Scientist: What surface does this minibinder cover on FlgN from Paraperlucidibaca?

The target is: MSLRDPALWLNELSELSGRFKDLLERELAHLSNWPVLNLPDFAQAKTQLSRQLECLESERVQWLSSQGQRERGRLAMREALHALPNGSQLLHVWEHAVSVLKACQPLNQQAGLSISLLGQQTRRSLDILTGNAALPATYGKQGQQSGGYLRGSLGQA

The starting binder is: MSRAYRRVRREIRRVLSEAEDLISRTKDPETAKYIVELVTAFIASVLVLYKIIRDDEEEEEEE

This is the structural model for those sequences.
Amino acid sequence: MSLRDPALWLNELSELSGRFKDLLERELAHLSNWPVLNLPDFAQAKTQLSRQLECLESERVQWLSSQGQRERGRLAMREALHALPNGSQLLHVWEHAVSVLKACQPLNQQAGLSISLLGQQTRRSLDILTGNAALPATYGKQGQQSGGYLRGSLGQA
Amino acid sequence: MSRAYRRVRREIRRVLSEAEDLISRTKDPETAKYIVELVTAFIASVLVLYKIIRDDEEEEEEE
């Protein structure tokens, strides 16, 4: 119902997309270098940013509809923004934010592997402590970086 | 069904399967809560990225 000036929500989109990418990069660096301390903090921040991005996407769709656009893509954005004096600049802001979010897809997919890595680390720790002869199936995949320290009792035993 | 949506569905299924396995192995409710938080964040991120980007990917599939 309440529709803001597109400059406002586009500037927020640009800021939030950058924050989202930065958060994913920090999460991946954290997983590479430390025990997985603060993973709940990363998860809560991602959920909050995802909700904020979803709200902005809904606002964009509502704004496009208010401008008579039935579609949601680049053409609709270009046509709707063309009516504004700074429309070309706003279109670039939106296109850049989308490009940043496209770069987030592979980063998020890599972070999703953290659940599998936690499971493998728990199994390996149990094998060492019990002296079982089972070979670590994926030890080389987990790596190699600073020795992955996984906090918690995510048990795969 | 679009290629982009199939990719999103595959990623969600993979994470849910791994989360289910991890939850089934733990007896600690706090550990289970931790796993749920990780999965919730991952799914939320995948879905919002898909929603924002899908128009470009759907155009490519119509070729």

Colleague: Its two helices cover a mostly helical face, where target F20, L101 and I115 offer hydrophobic surface among polar and charged residues. All structures and outcomes here are computed predictions about the interface, not measurements.

Scientist: What does T31Q do in the binder's second helix?

Colleague: Predicted affinity is about the same. Neither threonine nor glutamine keeps a contact with the target, and the starting design remains the running best.

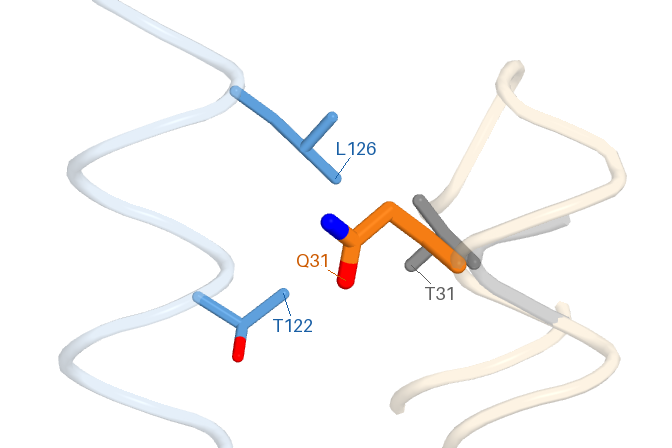
T31Q near target T122 and L126, with the old binder overlaid on the new pose; old side chains are gray, new ones orange and target residues blue. The close-ups each come from a single predicted structure, whose polar contacts are dashed; the text counts only contacts that most of the models share.

Scientist: And E18D in the first helix, with L49R and R54E in the second?

Colleague: They are predicted to weaken binding greatly. No reliable placement emerges, so the new contacts are unknown. Binder L49 normally nestles against target F20, L101, C104 and Q105. Putting a charge in that largely nonpolar pocket is a plausible cause, though not an isolated one.

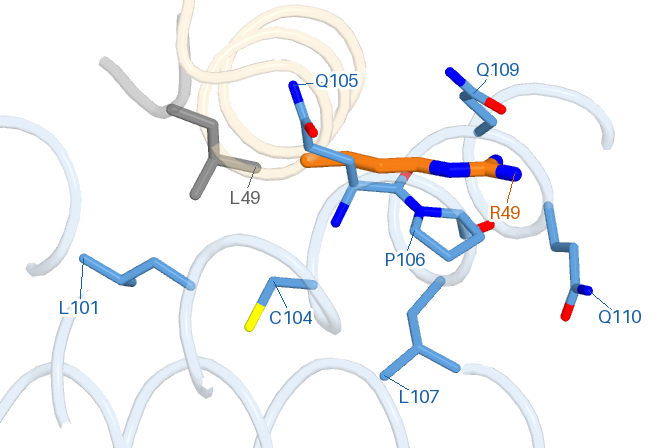
L49R, overlaid on the earlier pose, near target L101, C104 and Q105.

Scientist: What about D21L, I35P, A41T and S45N?

Colleague: Predicted affinity decreases sharply, again without a dependable pose. Proline may disrupt the second helix, while larger side chains may crowd the spots where binder A41 meets target A43 and K46, and binder S45 hydrogen-bonds to target S50.

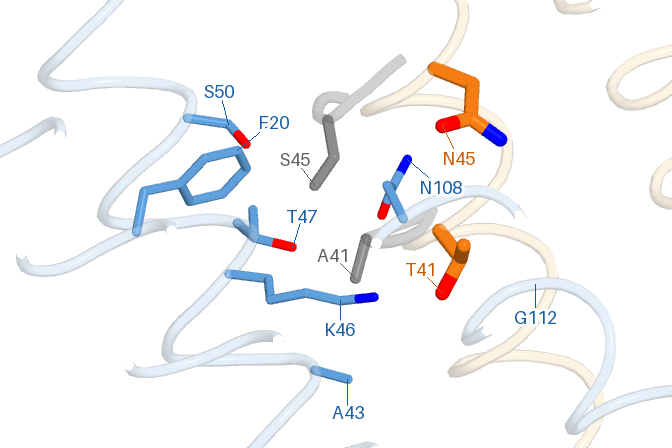
S45N and A41T, overlaid on the earlier pose, near target A43, K46 and S50.

Scientist: How do D28L, L49R, R54L and E57R fare?

Colleague: They are predicted to impair binding severely. The binder sits differently, with R49 out of the pocket and forming a salt bridge with target E54. Binder L54 meets target V98 and K102, while binder L28 and R57 make no lasting contacts. This again suggests that the pocket disfavors arginine.

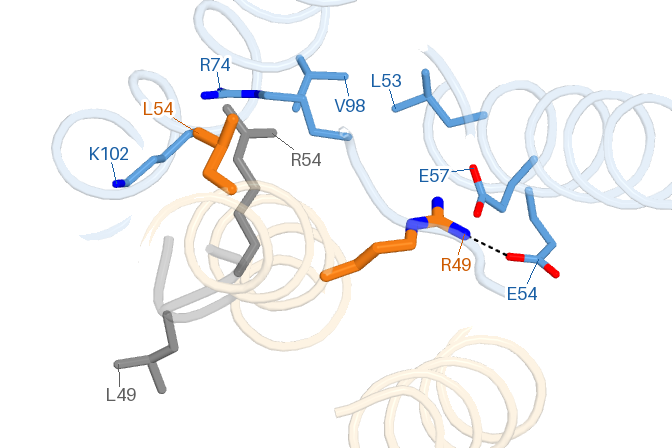
L49R and R54L near target E54, V98 and K102, with the old binder overlaid on the new pose.

Scientist: What does E18G do alone?

Colleague: It is predicted to improve binding, and becomes the running best. Glutamate rests against target S116, whereas glycine only grazes that area. The binder shifts, bringing its L22 onto target L118 and its R25 onto target T122 and L126. Glycine usually costs helix stability, but losing the side chain may let these helices settle together.

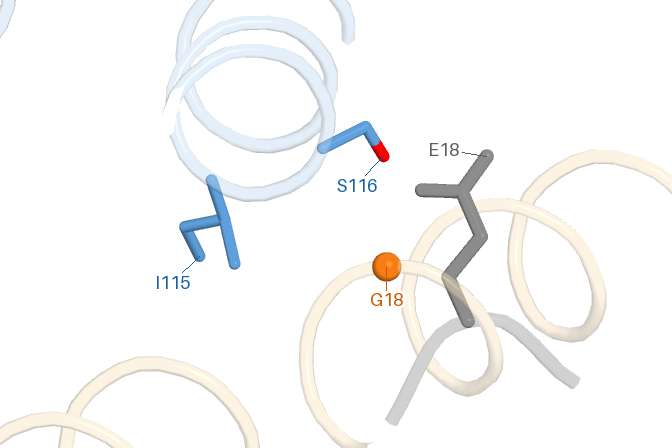
E18G beside target I115 and S116.

Scientist: And R9L, earlier in that helix?

Colleague: Predicted binding is essentially unchanged, so the change is not kept. Neither side chain steadily engages the target, although binder Y34 picks up a contact with target H30.

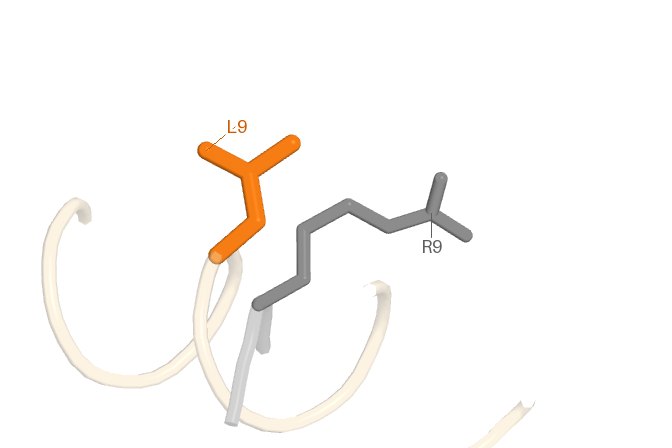
R9L, with no target residue close enough to draw.

Scientist: What happens with L22I, L38R, V46A and L49I?

Colleague: Predicted affinity increases, and all four join the running best. Binder L38 touches target A43, whereas R38 hydrogen-bonds to target S114 and the backbone of V36 and A111, and lies along I115. Arginine's long stem and polar tip seem suited to that mixed surface. Binder I49 keeps the pocket contacts except L101, I22 still meets target L118 and G119, and A46, like valine, only brushes target N108. No single change can take the credit.

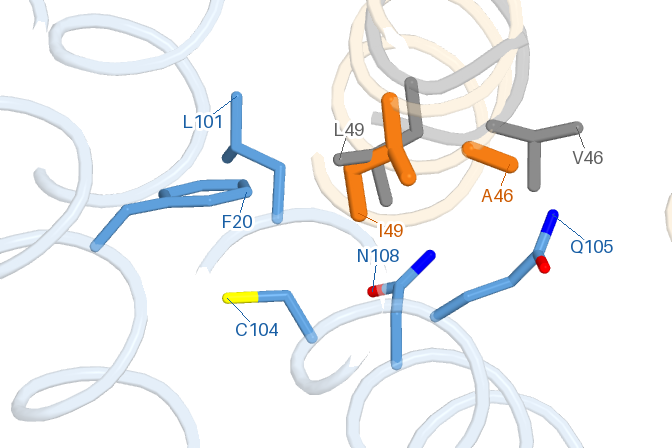
L49I and V46A near target F20, C104, Q105 and N108.

Scientist: What about I49N?

Colleague: This is predicted to weaken binding greatly. Asparagine hydrogen-bonds to the backbone of target L101 but gives up isoleucine's packing against F20, C104 and Q105. As the only change, it is good evidence that this pocket favors a hydrophobic side chain.

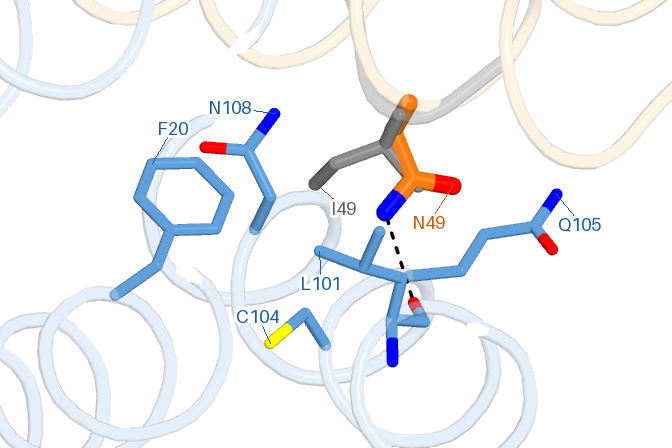
I49N among target F20, L101, C104 and Q105.

Scientist: And R38M, S45A and E57L?

Colleague: Predicted affinity holds about level, so the running best stands. Binder M38 trades arginine's hydrogen bonds for contact with target L39, keeping I115. Binder A45 loses serine's side-chain bond to target S50 but meets K46, and binder L57 only skims target Q105. The pose shifts, and gains may offset losses.

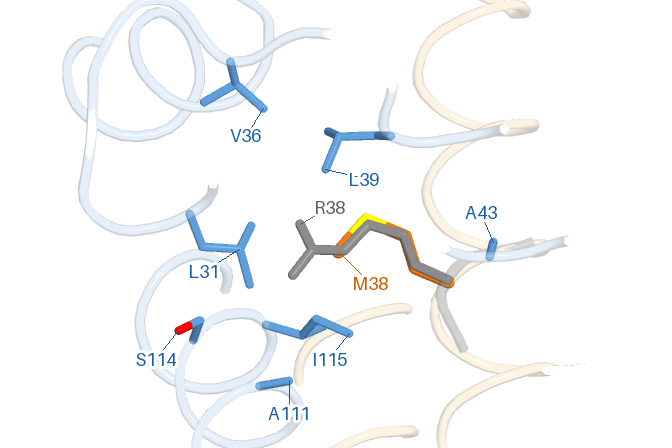
R38M near target V36, L39, S114 and I115.

Scientist: What do G18E, R38L and I49L do?

Colleague: Restoring these starting residues is predicted to impair binding. Binder L49 regains target L101, but L38 lacks arginine's hydrogen bonds. With binder E18 back against target S116, the first helix loses contacts at target L118, G119 and T122, consistent with glycine allowing a closer fit.

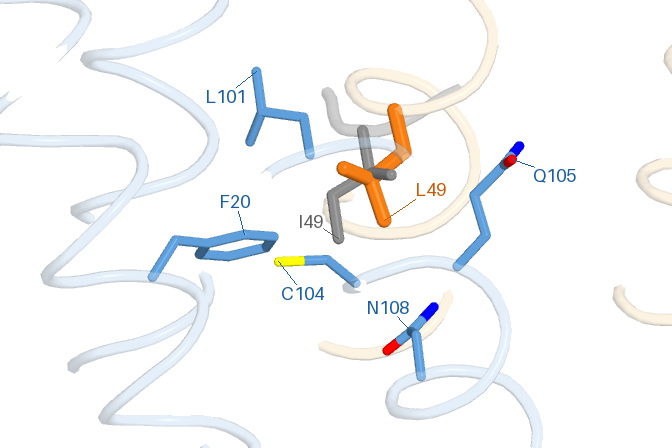
I49L beside target F20, L101, C104 and Q105.

Scientist: How about E11N in the first helix?

Colleague: It makes little difference to predicted binding and is not kept. The shorter asparagine loses glutamate's hydrogen bond to target Q109, suggesting that this bond contributes little.

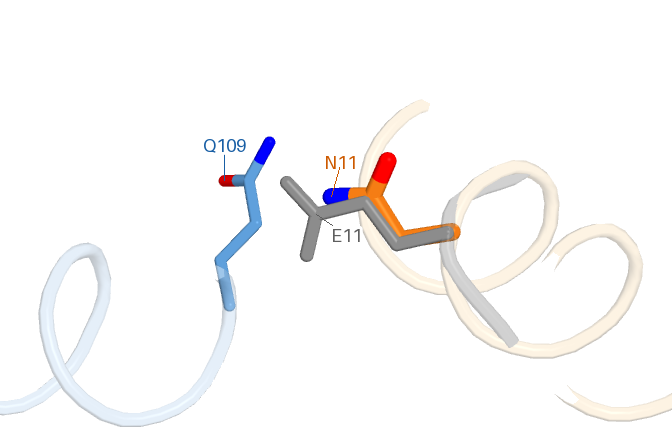
E11N beside target Q109.

Scientist: What happens with S45A, K51R and E57L?

Colleague: This design is predicted to strengthen binding and becomes the running best. Binder A45 keeps target F20 and the backbone hydrogen bond with S50, adding K46. Binder R51 preserves lysine's salt bridge to target E54, and binder L57 remains marginal. Elsewhere, binder I52 gains target W94, and binder D55 gains target G73 and R74. S45A and E57L bring no net gain alongside R38M, so keeping R38 or adding R51 may matter.

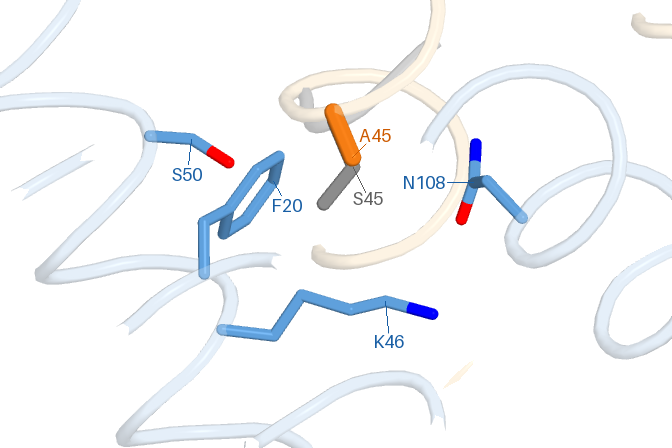
S45A among target F20, K46, S50 and N108.

Scientist: And E60D, near the binder's end?

Colleague: Predicted affinity is much the same, so E60 stays. The salt bridge switches from target K102 to R74, suggesting that either acid can find a positive partner here.

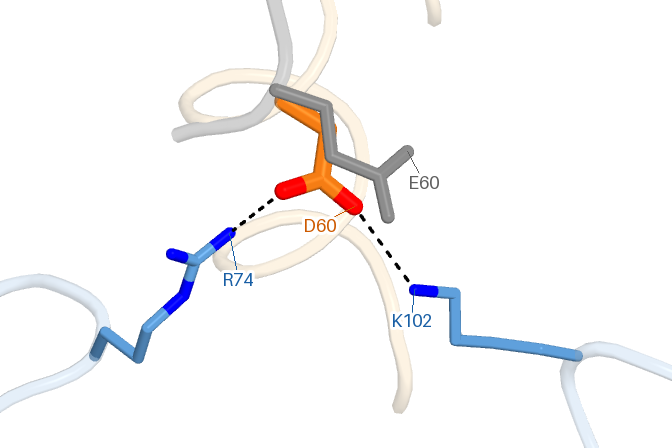
E60D near target R74 and K102.

Scientist: What about E59H next to it?

Colleague: Predicted binding hardly moves, and the running best stands. Histidine still leans on target R74 without glutamate's salt bridge, so that charge pair appears dispensable.

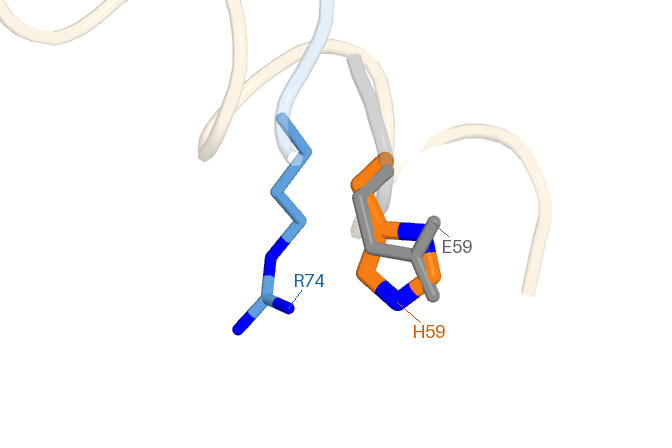
E59H beside target R74.

Scientist: How do E11Q, E37Q, A45I and E59D fare?

Colleague: Predicted affinity decreases. Binder I45 reaches target N108 but loses the backbone bond with S50, and binder R51 loses its bridge to target E54. Binder D59 scarcely reaches target R74, while Q11 keeps target Q109 and Q37 stays peripheral. Branched isoleucine may wedge the helices apart, though the other changes could contribute.

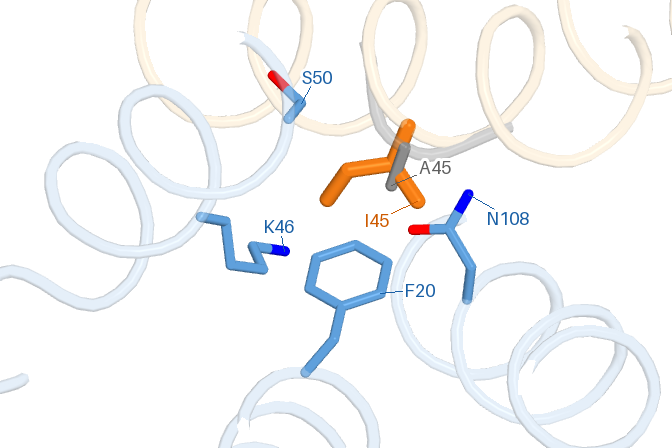
A45I among target F20, K46, S50 and N108.

Scientist: And E30A, early in the second helix?

Colleague: It leaves predicted affinity about where it is and is not carried forward. Neither residue has a persistent target contact.

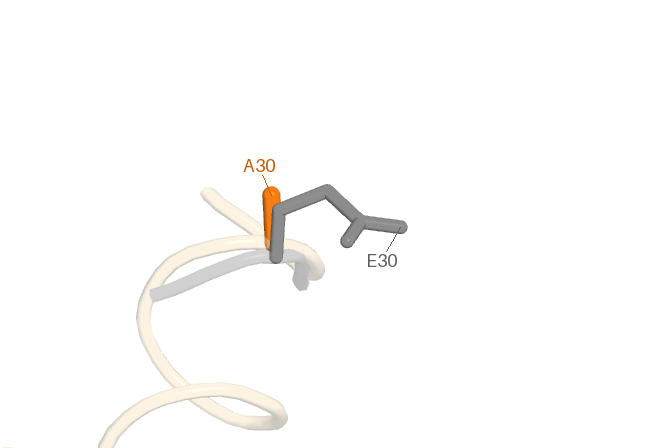
E30A, with no target residue near enough to show.

Scientist: What do E37D, A41K and D56S do?

Colleague: They are predicted to weaken binding. Binder K41 adds contact with target T47 but puts bulk and positive charge beside K46. Binder S56 replaces a salt bridge to target K102 with a hydrogen bond, and binder D37 only grazes target A43. Crowding or the lost charge pair could be responsible.

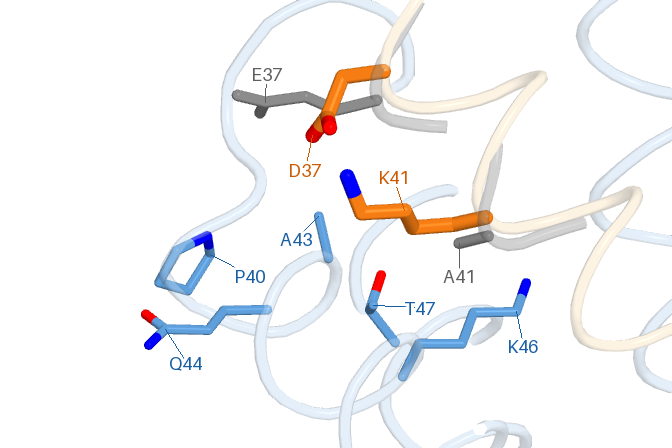
A41K and E37D near target A43, K46 and T47.

Scientist: What about V15G, R38E and R54M?

Colleague: Predicted affinity decreases greatly, and the pose shifts. Binder G15 loses most of valine's contact with target G112 and I115. Binder E38 pairs with target K46, but loses the S114 hydrogen bond and approaches negatively charged E27. Binder M54 removes a positive charge near target R72 but finds no stable partner. Lost packing and new repulsion probably outweigh any relief.

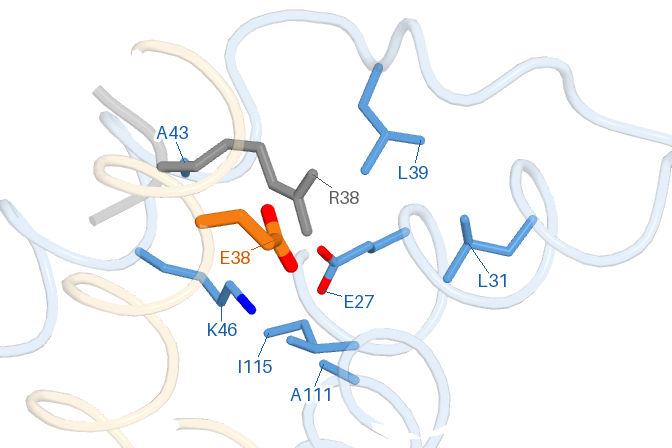
R38E near target E27, K46 and I115.

Scientist: Which design is best overall?

Colleague: The one carrying E18G, L22I, L38R, S45A, V46A, L49I, K51R and E57L. Its predicted binding is far stronger than the starting design's, and its interface is modelled with confidence.

Its sequence is: MSRAYRRVRREIRRVLSGAEDIISRTKDPETAKYIVERVTAFIAAALVIYRIIRDDLEEEEEE

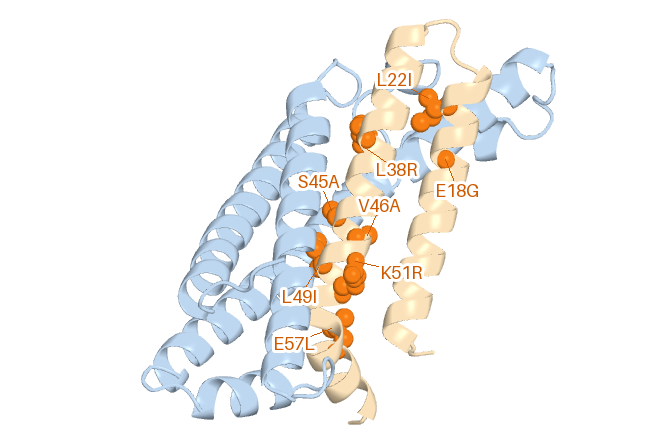
The final complex, with the target pale blue, the binder pale orange and side chains that differ from the start as orange spheres.

Scientist: So what does this target want from a binder?

Colleague: The predictions favor a hydrophobic side chain, isoleucine or leucine, at binder position 49 against target F20 and C104, flanked by binder V48, I52 and I53. They favor small residues where the helices approach: glycine at binder 18 and, less certainly, alanine at 41 and alanine or serine at 45. Binder V15, I22, R25 and F42 cover the target helix from N108 to L126.

Around that core, the favored design has binder R38 hydrogen-bonding to target S114, R51 pairing with target E54, and an acidic tail facing target R74 and K102, though individual tail charges can be dispensable. The clearest thing to avoid is a polar or charged residue at binder 49. Combined changes also argue against bulk at 41 or 45, an acid at 38, glycine at 15 and proline within the second helix.